Client: The target is UPF0102 protein H0W16_04195 from Actinomycetota: MNHGERAAARHYRLRGYRIVGANVRAGGHELDLVVRRGRRLVFVEVKERARDGFGGAAGAVDREKRRRVRRAAASWMQANPESAELEIGFEVAAITDGRLERLAFDMLEE

The starting nanobody is: AVQLQASGGGFVQPGGSLRLSCAASGFTFNNYDMNWFRQAPGKEREFVSEILYRGGSTYYADSVKGRFTISRDNSKNTVYLQMNSLRAEDTATYYCAKESGDVDAAGPEFYWGQGTQVTVSS

Where do they meet?

Consultant: The site spans helical target residues, including A7, R10, H11, L14 and R15, and strand residues, including R40, E91 and R99 through L103. It is rich in arginine, with acidic and hydrophobic spots. Numbering runs sequentially along each chain, not by an antibody scheme. All structures and binding effects here are computed predictions, not laboratory measurements.

Client: The first step is R54D, in the binder's CDR2. What happens?

Consultant: It is predicted to bind far worse. R54 forms a salt bridge with target E101 and rests against L103, whereas the aspartate variant cannot be placed reliably. Repulsion from E101 is a plausible cause.

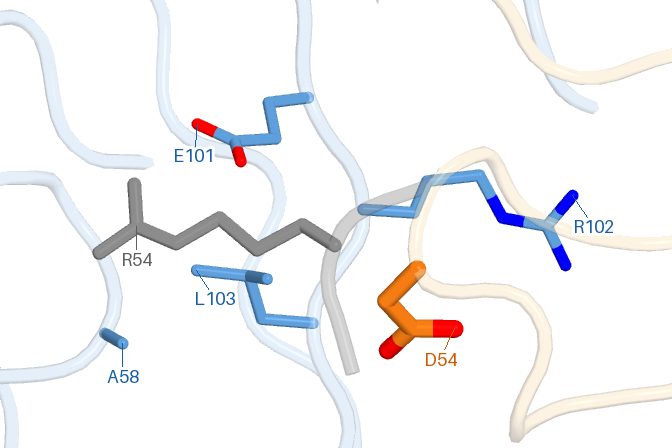
R54D near target E101 and L103, with the old side chain gray, the new one orange and target residues blue. In every panel, a dashed line is a polar contact in that particular model; the description keeps to bonds found in a majority of the models.

Client: And R54K?

Consultant: That is predicted to be tolerated, with little change. Lysine is also long and positive, and it preserves both the bridge to target E101 and the L103 contact. The parent sequence, meaning the best so far, keeps R54.

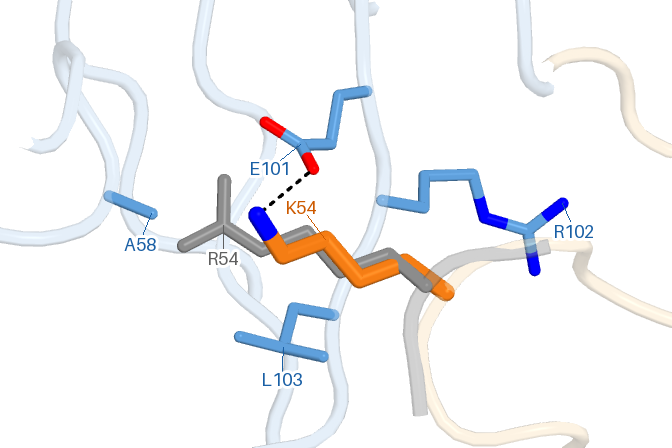
R54K beside target E101 and L103.

Client: What about V103L in CDR3?

Consultant: It underperforms in silico. V103 nestles among target A7, I95, G98 and L100, with a backbone hydrogen bond to G98. Leucine yields no dependable arrangement, perhaps because it is too long for that space.

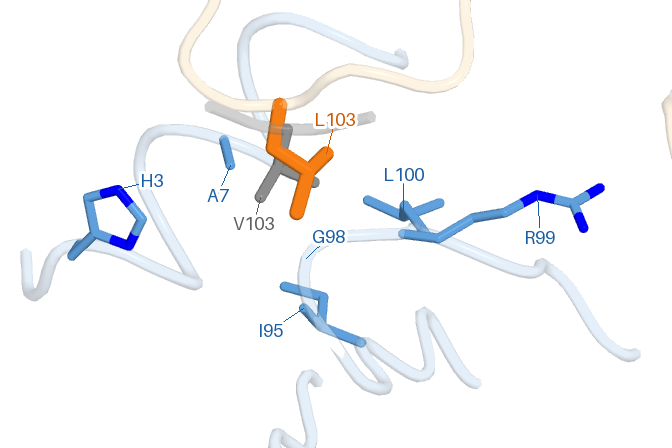
V103L among target A7, I95, G98 and L100.

Client: How does E50L in CDR2 fare?

Consultant: It is expected to hurt badly. E50 forms salt bridges with target R15 and R102. Leucine has no charge to offer them, which may be why the binder's placement becomes uncertain.

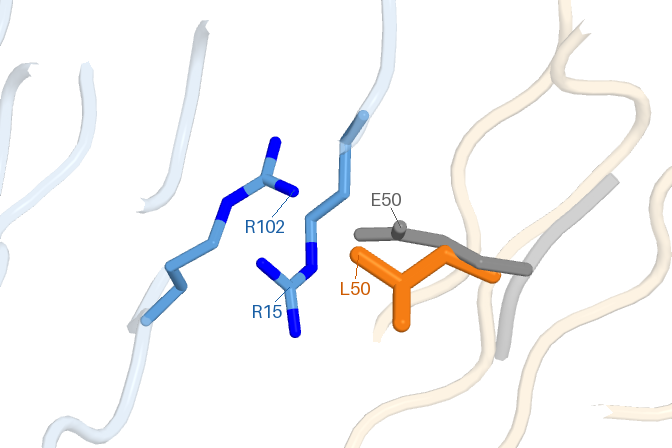
E50L with target R15 and R102.

Client: And N31E in CDR1?

Consultant: The substitution is essentially neutral in silico. Either residue hydrogen-bonds to target R99 through its backbone, so the side chain probably matters little. Binder F110 gains contact with target L14, but the parent sequence stays unchanged.

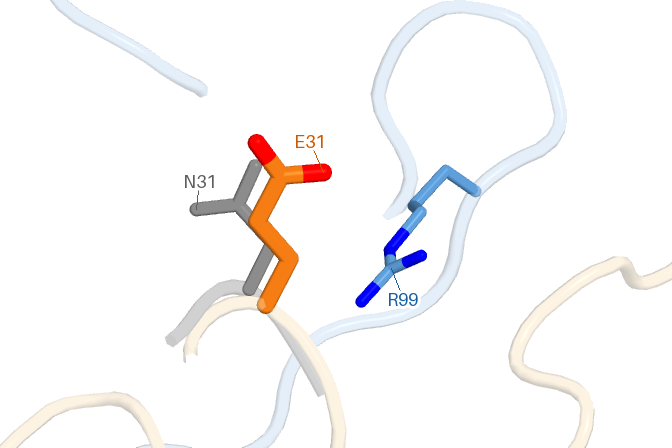
N31E next to target R99.

Client: What does Y53R do in CDR2?

Consultant: It outperforms the parent sequence in silico and is carried forward. Tyrosine lies against target E101 and hydrogen-bonds to it. Arginine still lies there but bonds to the backbone of target L100 instead, which may outweigh its proximity to the target's positive R99.

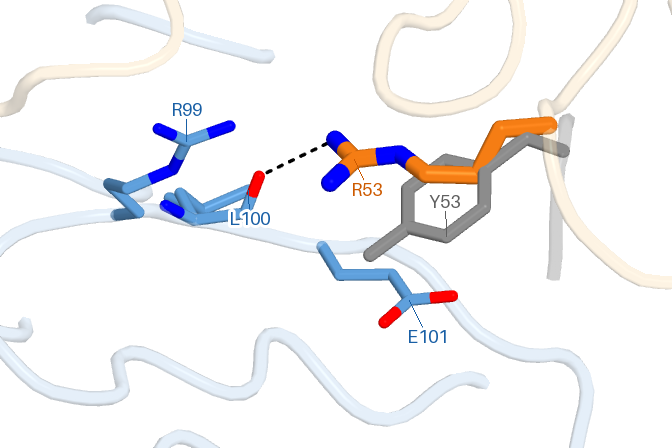
Y53R alongside target R99, L100 and E101.

Client: With R53 in place, what about Y59R in CDR2?

Consultant: That is predicted to be severely damaging. Y59 leans on target R40 and hydrogen-bonds to E91, while the variant has no trustworthy pose. Arginine could in principle pair with E91, but it probably suits neighboring R40 poorly compared with an uncharged ring.

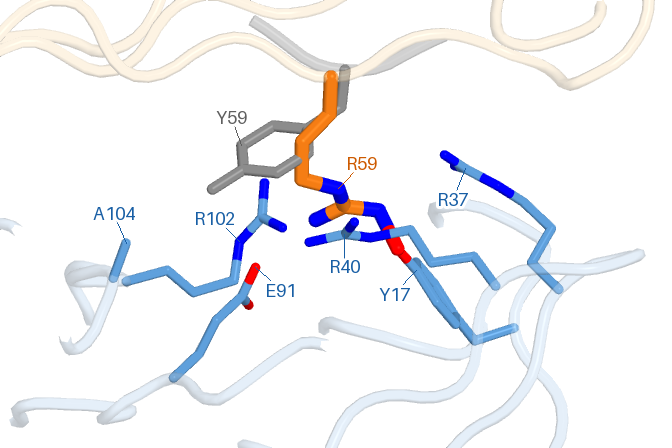
Y59R near target R37, R40 and E91.

Client: Back at position 54, how about R54N?

Consultant: Predicted binding is worse. The salt bridge to target E101 disappears, and the shorter, neutral asparagine only grazes E101 and L103. Added packing between binder E109 and target R10 apparently does not compensate.

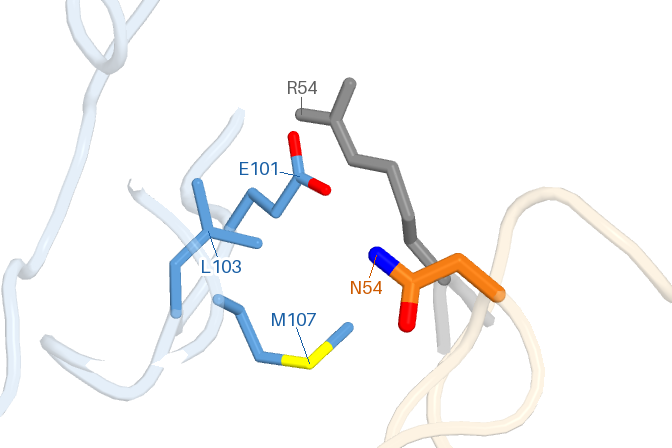
R54N with target E101, L103 and M107.

Client: And F110Y in CDR3?

Consultant: It is expected to hurt. F110 sits against target L14 and R15, and tyrosine trades that packing for a hydrogen bond to R15. The patch seems to prefer a nonpolar ring.

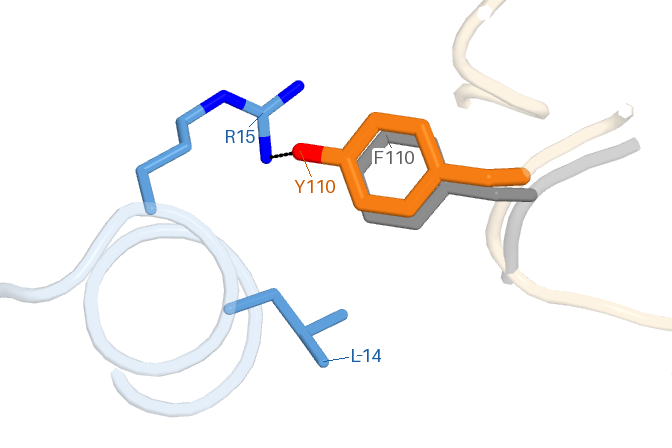
F110Y beside target L14 and R15.

Client: What happens with R54L?

Consultant: It underperforms by a wide margin in silico. Leucine touches target E101 and L103 but cannot supply the salt bridge. Binder R53 now pairs with E101 and gives up its bond to the target L100 backbone, a shift that may add to the cost.

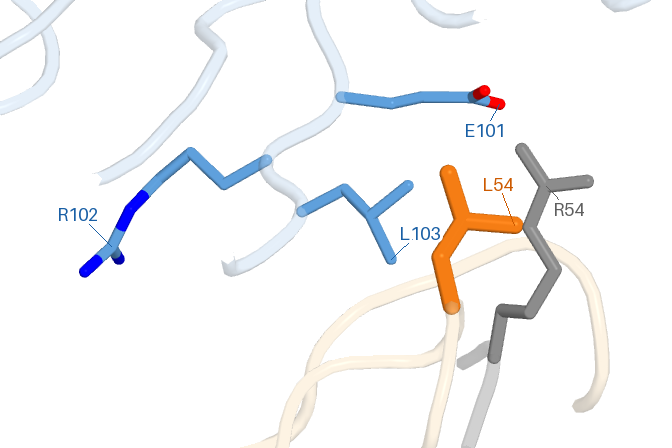
R54L near target E101, R102 and L103.

Client: And R54K, now that its neighbor is R53?

Consultant: This time it is predicted to bind worse. Lysine keeps the salt bridge to target E101 and also presses against it, so the contacts do not explain the drop. Tolerance in one parent sequence need not transfer to another.

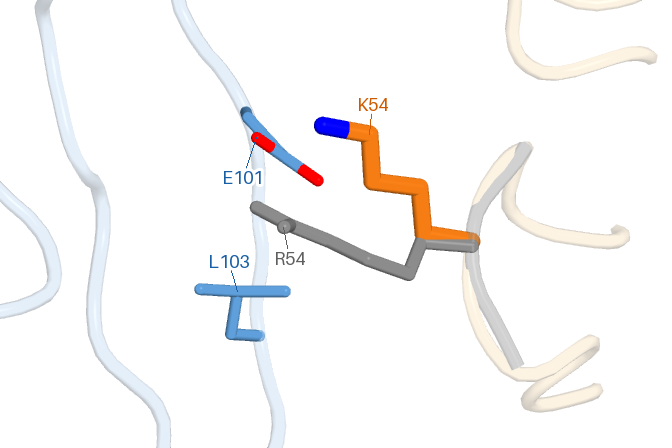
R54K with target E101 and L103.

Client: How does E109Y in CDR3 compare?

Consultant: It is predicted to be advantageous and joins the parent sequence. Glutamate bridges to target R10 and R15 and touches L14. Tyrosine lies against R10 and L14 and hydrogen-bonds to H11. That fit may outweigh losing the salt bridges and the backbone bond between binder G101 and target L100.

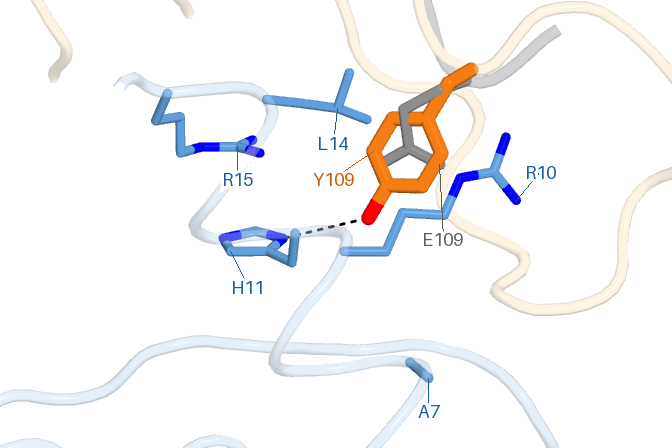
E109Y among target R10, H11, L14 and R15.

Client: What about E50W?

Consultant: Predicted binding is far worse, and no reliable complex emerges. Tryptophan, like leucine, removes the charge that pairs with target R15 and R102, suggesting that hydrophobic bulk cannot replace it.

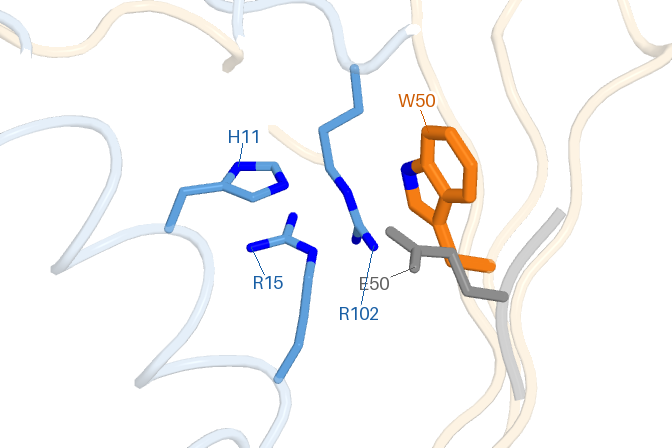
E50W near target H11, R15 and R102.

Client: And R53W?

Consultant: This step underperforms in silico. Tryptophan maintains contact with target E101 but loses the hydrogen bond to the L100 backbone. That bond may be worth more than the contacts gained, from binder N31 to target R99 and binder Y59 to target E91.

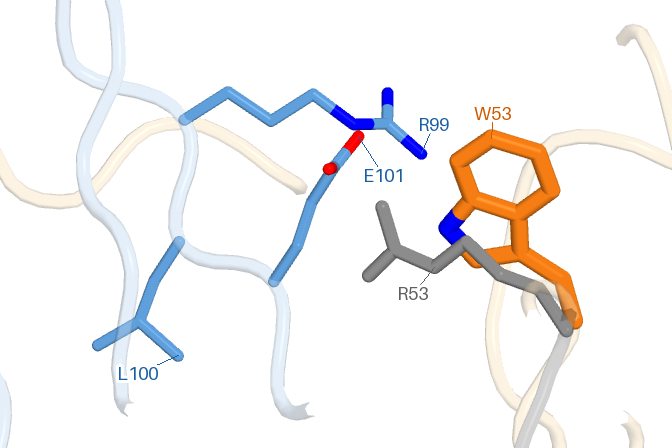
R53W alongside target R99, L100 and E101.

Client: What does A106G do in CDR3?

Consultant: It is expected to help, and it is kept. Alanine has no consistent target contact, and glycine only brushes R10. Elsewhere, binder E99 gains packing and a hydrogen bond with target H11, while binder D104 approaches the like-charged target E48. Binder V103 loses target L100, and Y109 loses its R10 packing and H11 bond. Glycine's flexibility may let the loop resettle, but these mixed changes give no clear explanation.

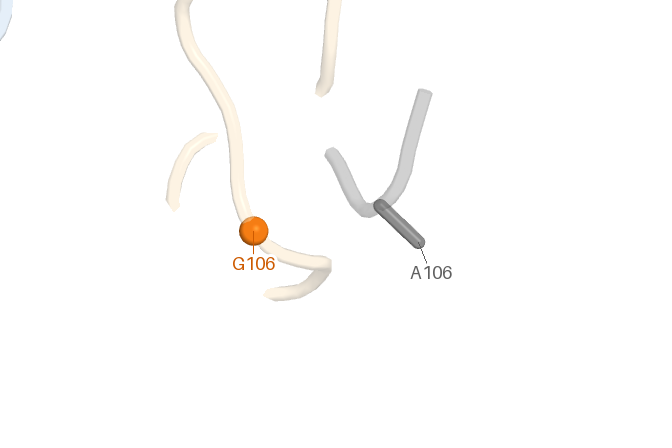
A106G, with the old binder laid onto the new pose and no target residue close enough to draw.

Client: How does F110Y fare with Y109 and G106 present?

Consultant: It is again predicted to be damaging. Tyrosine keeps the packing against target L14 but not R15. Binder D33 and E99 gain contacts with R15, and G101 regains its bond to target L100. However, binder F47 loses target R15, E99 loses its H11 packing, and D104 its bond to target H3. The added hydroxyl may unsettle the arrangement around R15.

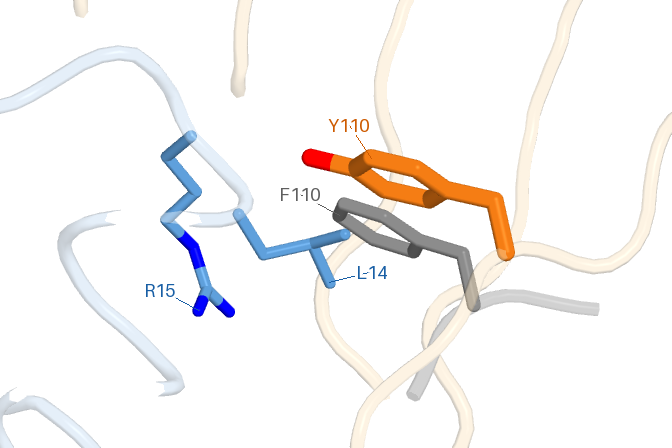
F110Y with target L14 and R15.

Client: Which design comes out best overall?

Consultant: The one carrying Y53R, E109Y and A106G. It is predicted to bind far better than the start, with a confidently modelled interface: AVQLQASGGGFVQPGGSLRLSCAASGFTFNNYDMNWFRQAPGKEREFVSEILRRGGSTYYADSVKGRFTISRDNSKNTVYLQMNSLRAEDTATYYCAKESGDVDAGGPYFYWGQGTQVTVSS

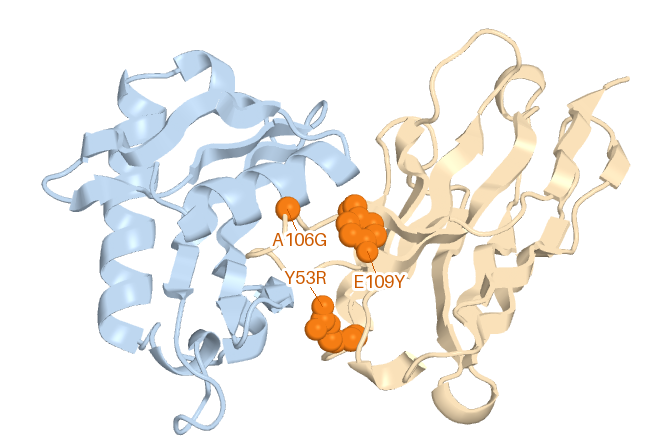
The final complex, with the target pale blue, the binder pale orange and side chains that differ from the start as orange spheres.

Client: So what does this target want from a binder?

Consultant: The predictions favor matched charges in CDR2: glutamate at binder position 50 for target R15 and R102, and arginine at 54 for target E101, with lysine tolerated only in the Y53 background. They also favor arginine at 53, reaching the target L100 backbone, and tyrosine at 59, meeting target R40 and E91.

In CDR3, they favor compact valine at 103 against target A7 and G98, phenylalanine at 110 against L14 and R15, glycine at 106 and tyrosine at 109. Y109 has no steady contact in the final model, where binder G107 and P108 meet the helix, so its role there is uncertain.

The largest predicted penalties come from hydrophobic replacements at 50, aspartate or leucine at 54, and arginine at 59. The predictions also argue against asparagine at 54, tryptophan at 53, leucine at 103 and tyrosine at 110.